# Nanobody swaps against Alba

The target is Alba, a DNA/RNA-binding protein from Nitrososphaerota.

Target sequence: MLNDETYEPQGHEQTEKSDESIVYIGNDPVMQSALEVLSILGNKKKITIKSKGNSIPNAVAVANIITEKMLNGNSKVEKINLDTDAAAGIGRMTSTIEIILLKI

Starting nanobody, numbered sequentially along the chain: QVQLQESGGGLVQAGGSLRLSCAASGFTSSALAEGWYRQAPGKEREFVAWILRSGNIVYADSVKGRFTISRDNAKNTVYLQMNSLKPEDTAVYYCARWVEIGGSVYEYWGQGTQVTVSS

Backbone model:
């Protein structure tokens, strides 16, 4: 219950301070999230897609839609990081994923 | 019943311009995204440009600054203005439309129009 408005503690950090963008993928429809990512890649070369728990399949789907459909031939998955978020203490451990996409 | 029809292709000298059109018919709802792909001989189809329902636009890096996508919703037509054409732009150009039906997203394609850029 410690995730107030987001499902990640990094929501309070300066996620937009570099020339890279971060998008958190929750339970919104996959296509809506994919269009948001696509819109950002109109102006950026790199984007990090973050998600956790039950939203991880949505994040994977978004990355696949971008690289295999929307920006086919002009994008790739650079890196995938898997981790565990235990910020809510013992008994509230959640799997996390970061997928880094490049526009090429 | 639903159809995307490209027009405007042809032969042009390097440095020249062409304008492609994609007329949509038979669709009952607005597209989530509309755009252009191209396929050169012996190569896989590659993305050229998207215009989203929101109006946001994305270009492939290889065409940015030379190509402009636009849309006329009253005519259900998407355009691709291609300036400063290069021989490497030679390809069959396909328009594409992404539509949500019953919670699933479907991709529709036109038949393609040939663009040939000679030096």
């Amino acid at each position: 219950m410690l995730n107030d408005e987001t499902y990640e503690p990094q929501g309070h950090e300066q996620t937009e301070k570099s020339d890279e963008s971060i998008v958190y993928i929750g339970n919104d429809p996959v296509m809506q999230s994919a269009l948001e990512v696509l819109s950002i890649l109109g102006n950026k070369k790199k984007i990090t897609i973050k998600s956790k728990g039950n939203s991880i399949p949505n994040a994977v789907a978004v990355a696949n839609i971008i690289t295999e459909k929307m920006l086919n031939g002009n994008s790739k998955v650079e890196k995938i990081n898997l981790d565990t978020d235990a910020a809510a203490g013992i008994g509230r451990m959640t799997s996390t994923i970061e997928i880094i996409l490049l526009k090429i | 019943q639903v159809q995307l029809q490209e027009s405007g292709g042809g032969l042009v000298q390097a440095g020249g311009s062409l304008r492609l059109s994609c007329a949509a018919s038979g669709f009952t709802s607005s597209a989530l995204a509309e755009g252009w792909y191209r396929q050169a001989p012996g190569k896989e189809r590659e993305f050229v440009a998207w215009i989203l329902r929101s109006g946001n636009i994305v270009y492939a890096d290889s065409v940015k600054g030379r190509f402009t996508i636009s849309r006329d919703n009253a005519k259900n037509t998407v355009y691709l203005q291609m300036n400063s054409l290069k021989p490497e732009d030679t390809a069959v150009y396909y328009c594409a439309r992404w539509v949500e039906i019953g919670g699933s997203v479907y991709e529709y394609w036109g038949q393609g129009t040939q663009v040939t850029v000679s030096s």

All structures and binding outcomes here are computed predictions, untested by experiment.

## 1. Binder positions 58 and 98

Carrying valine 58 to phenylalanine in CDR2 and tryptophan 98 to glutamine in CDR3, the candidate is predicted to bind more weakly than the baseline, here the starting nanobody. Val58 originally rests against target Leu38 and Gly42, and Trp98 against target Met31, Lys69 and Met70. The candidate cannot be placed reliably, so its contacts are unknown, and neither swap can be singled out. Both are dropped.

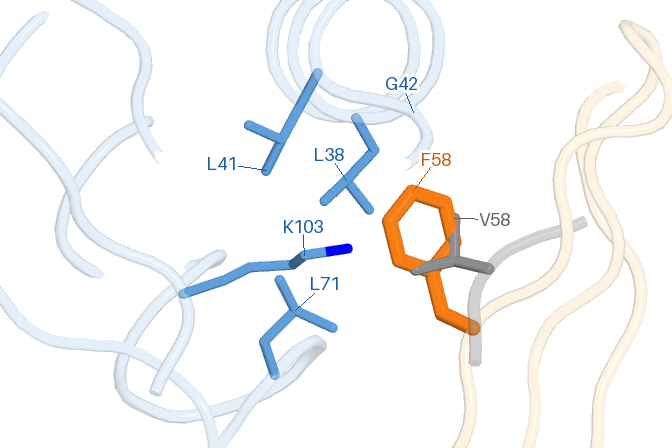
Valine 58 to phenylalanine, with the old side chain gray, the new one orange, and target Leu38, Leu41, Gly42, Leu71 and Lys103 blue. In every panel, a dashed line is a polar contact in that particular model; the discussion ignores those that don't recur across predictions.

## 2. Binder positions 56 and 105

Asparagine 56 to leucine in CDR2, with valine 105 to tryptophan in CDR3: probably a neutral change in predicted binding. Leu56 cannot make the hydrogen bond that Asn56 offers target Ser39. Trp105 keeps valine's contact with target Met31 and reaches Ile65, while binder Glu107 loses its salt bridge to target Lys69. Gains and losses may cancel, and the baseline stays.

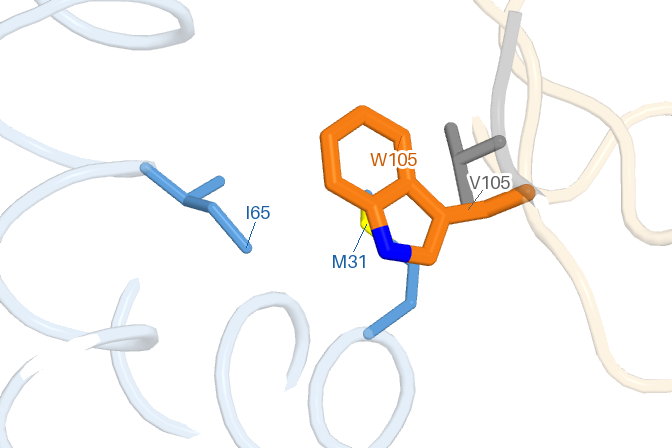
Valine 105 to tryptophan, with target Met31 and Ile65.

## 3. Binder position 58

In the prediction, valine 58 to phenylalanine alone appears to compromise binding. Again no trustworthy pose emerges. Valine sits against the target helix at Leu38 and Gly42, where glycine allows a close approach, and an aromatic ring plausibly needs more room than is available. The swap is dropped.

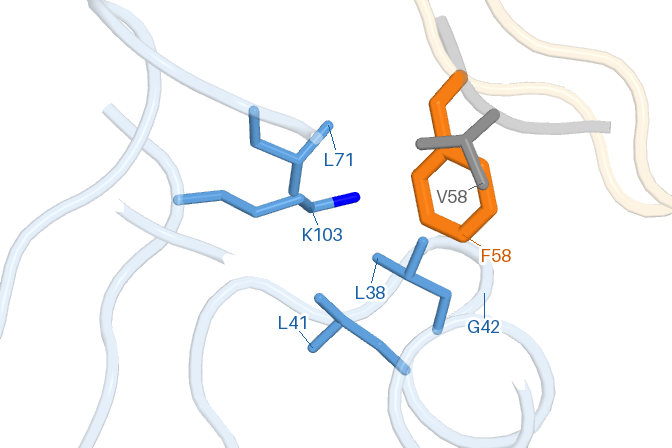
Valine 58 to phenylalanine, with target Leu38, Leu41, Gly42, Leu71 and Lys103.

## 4. Binder positions 32 and 58

With leucine 32 to tyrosine in CDR1 and valine 58 to isoleucine, the modelled interaction matches the baseline's. Tyr32 still lies against target Leu35, and Ile58 against target Leu38 and Gly42, though binder Asn56 loses its packing against target Ser39. Position 58 seems to tolerate a slightly larger aliphatic group. Neither swap is kept.

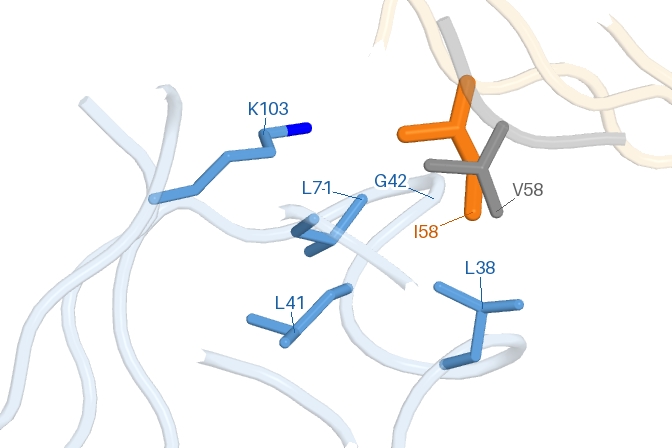
Valine 58 to isoleucine, with target Leu38, Leu41, Gly42, Leu71 and Lys103.

## 5. Binder position 53

Arginine 53 to serine in CDR2: probably no change in expected affinity. Arginine has no consistent partner on the target, and serine only grazes target Leu35, which suggests a peripheral position. The baseline stands.

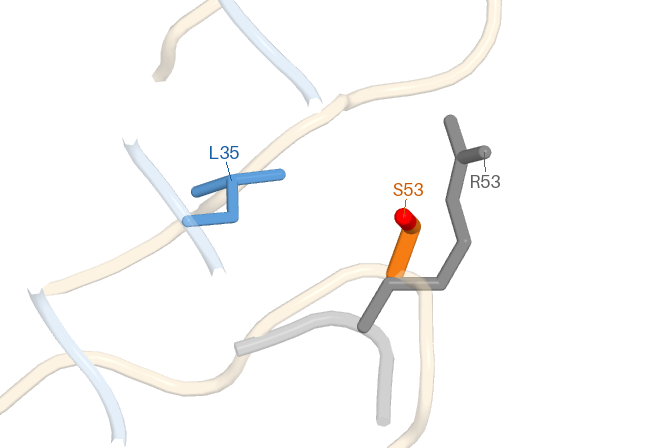
Arginine 53 to serine, with target Leu35.

## 6. Binder position 107

As computed, glutamate 107 to leucine in CDR3 appears neutral. The salt bridge to target Lys69 goes with the charge, and leucine finds no lasting contact. Binder Tyr37, in the framework, gains a hydrogen bond to the backbone of target Met70, which may compensate. Glu107 stays.

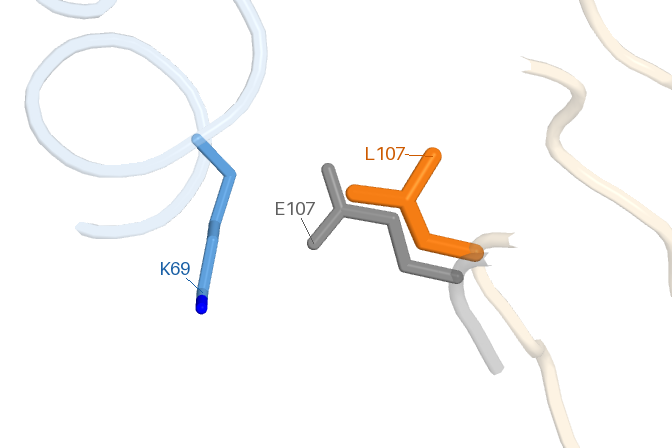
Glutamate 107 to leucine, with target Lys69.

## 7. Binder position 50

Carrying tryptophan 50 to tyrosine in CDR2, the candidate is predicted to bind about as well as the baseline. Tryptophan leans on target Leu38 and Met70 and hydrogen-bonds to the Met70 backbone, whereas tyrosine retains only the Met70 packing. Binder Tyr37 picks up a bond to that backbone, perhaps offsetting the loss, while binder Glu107 loses its salt bridge. The swap is not adopted.

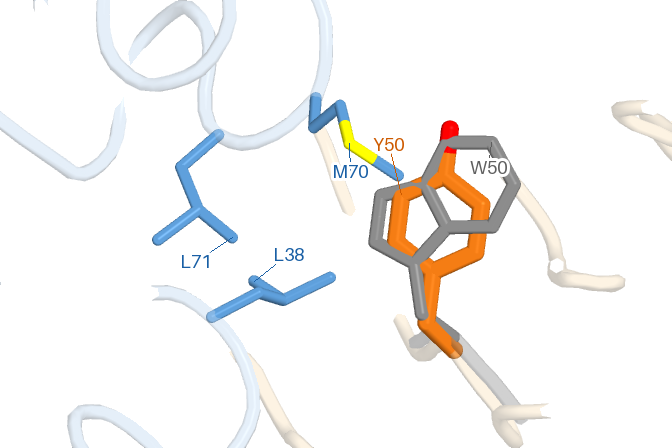
Tryptophan 50 to tyrosine, with target Leu38, Met70 and Leu71.

## 8. Binder position 105

Valine 105 to alanine: probably a better binder, by prediction. Both side chains touch target Met31. Binder Tyr37 now presses against target Lys69 in place of binder Trp98, while binder Asn56 loses its hydrogen bond to target Ser39 and binder Glu107 its salt bridge. These contacts do not readily explain the gain, although a smaller side chain may let CDR3 settle differently. Ala105 enters the baseline.

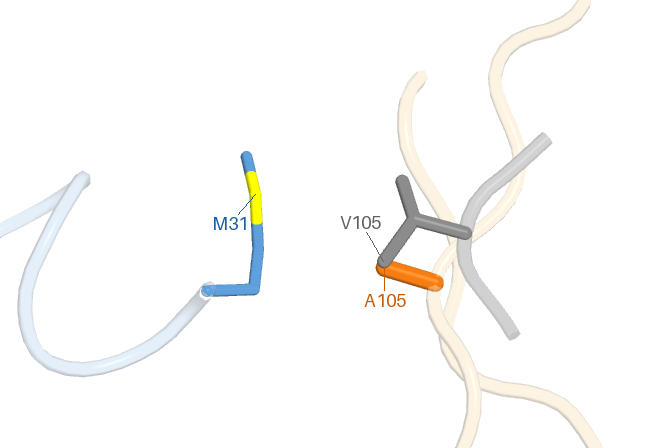
Valine 105 to alanine, with target Met31.

## 9. Binder positions 52 and 59

In the model, leucine 52 to phenylalanine with tyrosine 59 to histidine, both in CDR2, appears to compromise binding severely. In the baseline, Leu52 lies against target Ser39 and the Tyr59 backbone hydrogen-bonds to target Lys103. The candidate's placement is too uncertain to read new contacts. Phe52 might crowd the target helix, but either swap could be responsible, and both are dropped.

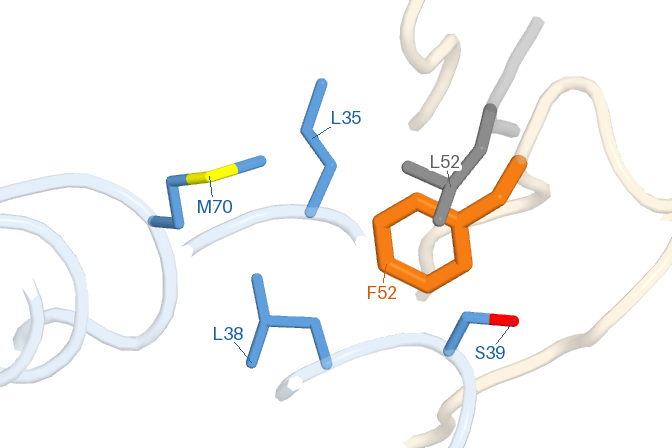
Leucine 52 to phenylalanine, with target Leu35, Leu38, Ser39 and Met70.

## 10. Binder positions 53 and 107

With arginine 53 to serine and glutamate 107 to leucine together, the predicted interaction is weaker than the baseline's. Neither new residue holds a contact, and Glu107's faint touch on target Lys69 disappears. Binder Tyr37 trades packing against that lysine for a hydrogen bond to the target Met70 backbone. Each swap is neutral alone in the starting design, so the cost may arise from their combination or from the Ala105 background. The baseline is unchanged.

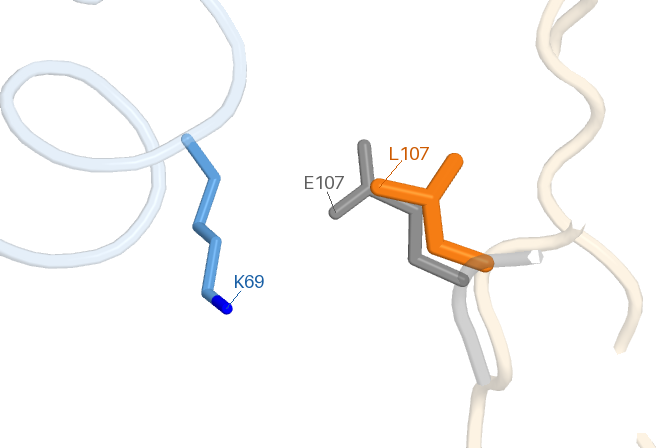
Glutamate 107 to leucine, with target Lys69.

## 11. Binder positions 54 and 57

Serine 54 to aspartate and isoleucine 57 to leucine, both in CDR2: probably neutral for computed binding. Ser54 has no regular partner, whereas Asp54 hydrogen-bonds to target Ser39, as binder Asn56 now does again. Either residue at 57 only brushes target Gly42. The added bonds may merely repay the cost of taking polar groups out of water. Neither swap is carried forward from this candidate.

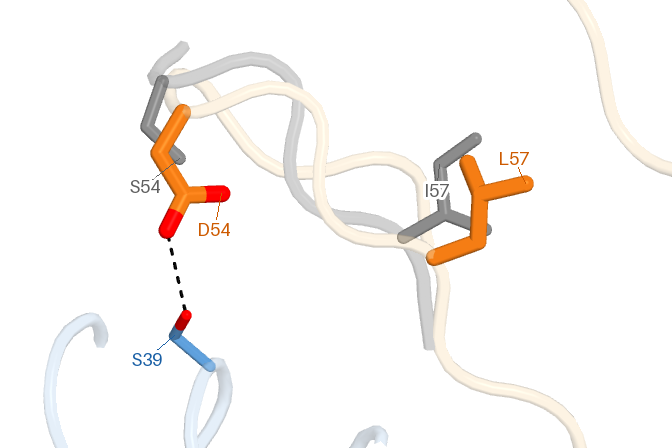
Isoleucine 57 to leucine and serine 54 to aspartate, with target Ser39.

## 12. Binder positions 33 and 50

As modelled, alanine 33 to leucine in CDR1 with tryptophan 50 to isoleucine appears to boost binding. Ala33 scarcely reaches target Leu35 and Met70, whereas Leu33 settles against Met70. Ile50 keeps contact with target Leu38 but gives up tryptophan's packing and hydrogen bond at Met70.

In the binder framework, Tyr37 shifts its packing and hydrogen bond from target Lys69 to Met70, Phe47 leaves that methionine, and Glu46 meets target Gly73. Growing one side chain while shrinking the other may improve the hydrophobic fit around Met70, though neither swap is tested alone. Both join the baseline.

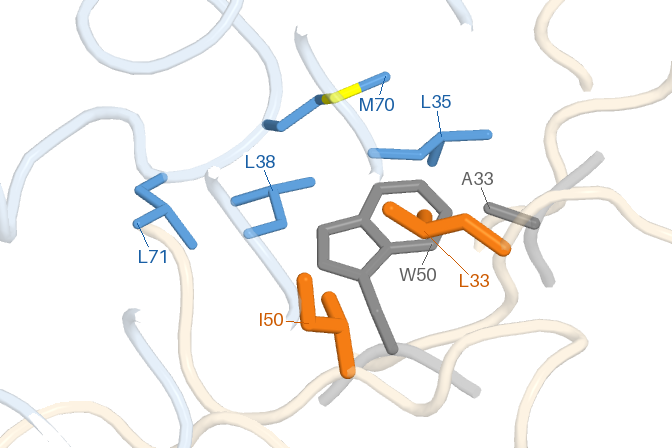
Tryptophan 50 to isoleucine and alanine 33 to leucine, with target Leu35, Leu38, Met70 and Leu71.

## 13. Binder positions 57 and 100

Carrying isoleucine 57 to leucine and, in CDR3, glutamate 100 to serine, the candidate forms a stronger predicted interaction than the baseline. Position 57 still only skims target Gly42, and position 100 has no stable contact before or after, so the contacts leave the gain unexplained. Both swaps are kept, with neither credited separately.

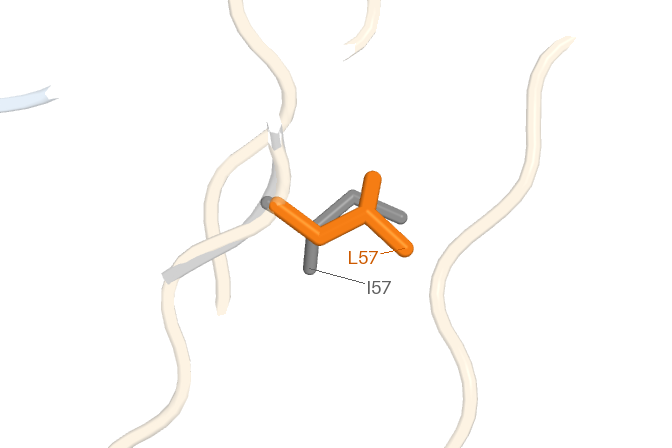
Isoleucine 57 to leucine, with no target residue near enough to be drawn.

## 14. Binder positions 58 and 59

Valine 58 to asparagine and tyrosine 59 to phenylalanine: probably a worse binder, as computed. Valine's packing against target Leu41, Gly42 and Lys103 gives way to hydrogen bonds from Asn58 to target Lys103 and the Leu38 backbone. Phe59 preserves tyrosine's backbone bond to that lysine. Binder Asp61 loses its salt bridge to target Lys103 and its backbone bond to target Ile104. A polar group may suit this largely nonpolar spot poorly, but Phe59 could share the blame. Both are dropped.

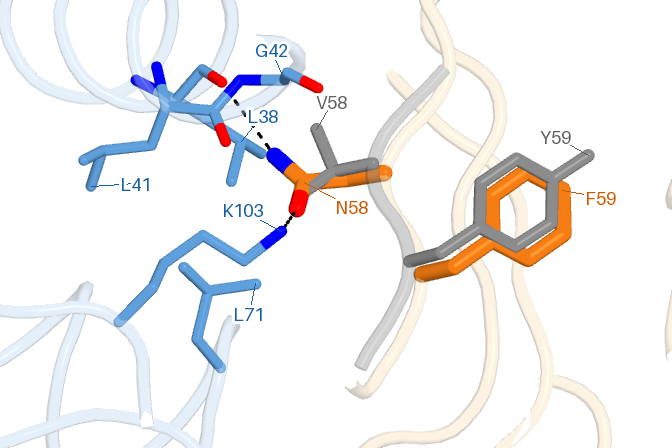
Valine 58 to asparagine and tyrosine 59 to phenylalanine, with target Leu38, Leu41, Gly42, Leu71 and Lys103.

## 15. Binder positions 33 and 105

In the prediction, leucine 33 to alanine with alanine 105 to valine appears to weaken binding sharply. Leu33 fits against target Leu35 and Met70 in this baseline, and alanine hardly reaches either. Position 105 still meets target Met31. Binder Val58 slips from target Leu41 and Lys103 toward Leu38, and binder Ala60 loses target Asn74. With Trp50 already gone, shrinking position 33 may leave a gap beside Met70, though Val105 may also contribute. The baseline holds.

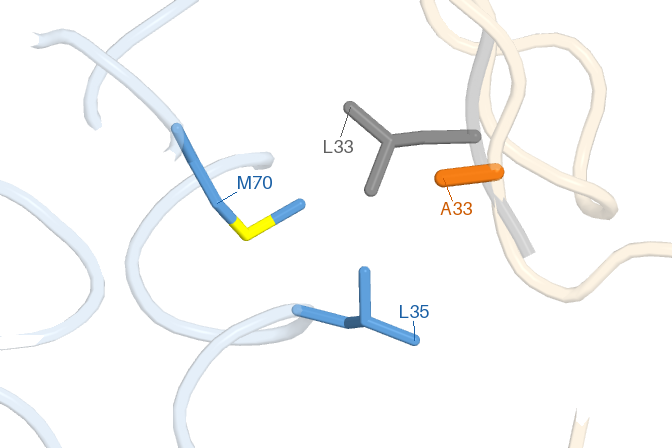
Leucine 33 to alanine, with target Leu35 and Met70.

## 16. Binder position 32

With leucine 32 to isoleucine, the expected interaction matches the baseline's. Ile32 keeps the contact with target Leu35 and adds Met31, but the extra hydrophobic contact brings no evident benefit. Leu32 stays.

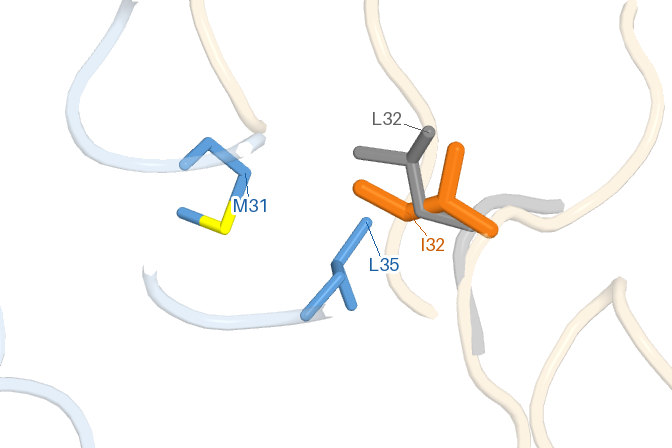
Leucine 32 to isoleucine, with target Met31 and Leu35.

## The resulting design

Candidate 13 is the best overall, with a confidently modelled interface and far better predicted binding than the start. It carries alanine 33 to leucine, tryptophan 50 to isoleucine, isoleucine 57 to leucine, glutamate 100 to serine and valine 105 to alanine.

Final sequence: QVQLQESGGGLVQAGGSLRLSCAASGFTSSALLEGWYRQAPGKEREFVAIILRSGNLVYADSVKGRFTISRDNAKNTVYLQMNSLKPEDTAVYYCARWVSIGGSAYEYWGQGTQVTVSS

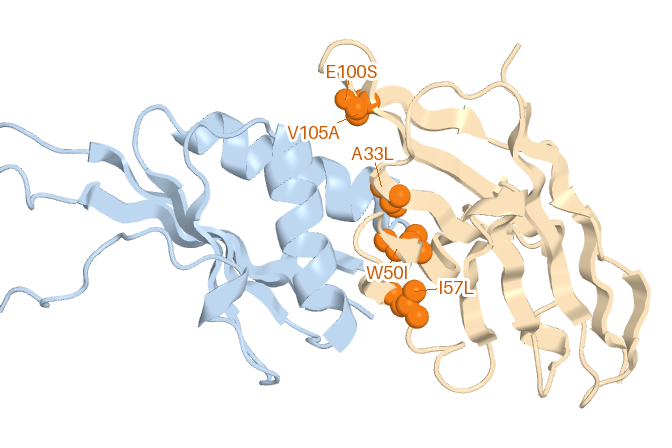
The final complex, with the target pale blue, the binder pale orange and the side chains that differ from the start as orange spheres.

## What this target wants

The predictions favor closely fitted hydrophobic side chains over the target's helices. Binder Leu32 and Leu33 cover target Leu35, binder Leu33, Tyr37 and Trp98 surround target Met70, and binder Leu52 meets target Leu38 and Ser39. The preferred binder pairs leucine at 33 with isoleucine at 50, keeps a compact aliphatic residue at 58 against target Gly42, and has alanine at 105 beside target Met31. Leu57 and Ser100 are favored together, for reasons the contacts do not show.

The framework also carries much of the modelled interface. Binder Arg45, Glu46, Phe47 and Ala60 hold the target stretch from Leu71 to Asn74, partly through backbone hydrogen bonds. Acidic residues complement the target's lysines, with binder Asp61 pairing with Lys45 and Lys103, and Glu107 in CDR3 with Lys69.

The predictions disfavor phenylalanine at binder position 58 and, as pairs, Asn58 with Phe59, Ser53 with Leu107, and especially Phe52 with His59 or a return to Ala33 and Val105 once Ile50 is present. Extra hydrogen bonds or bulk do not reliably improve predicted binding, and a swap that is neutral in one background needs checking again in the next.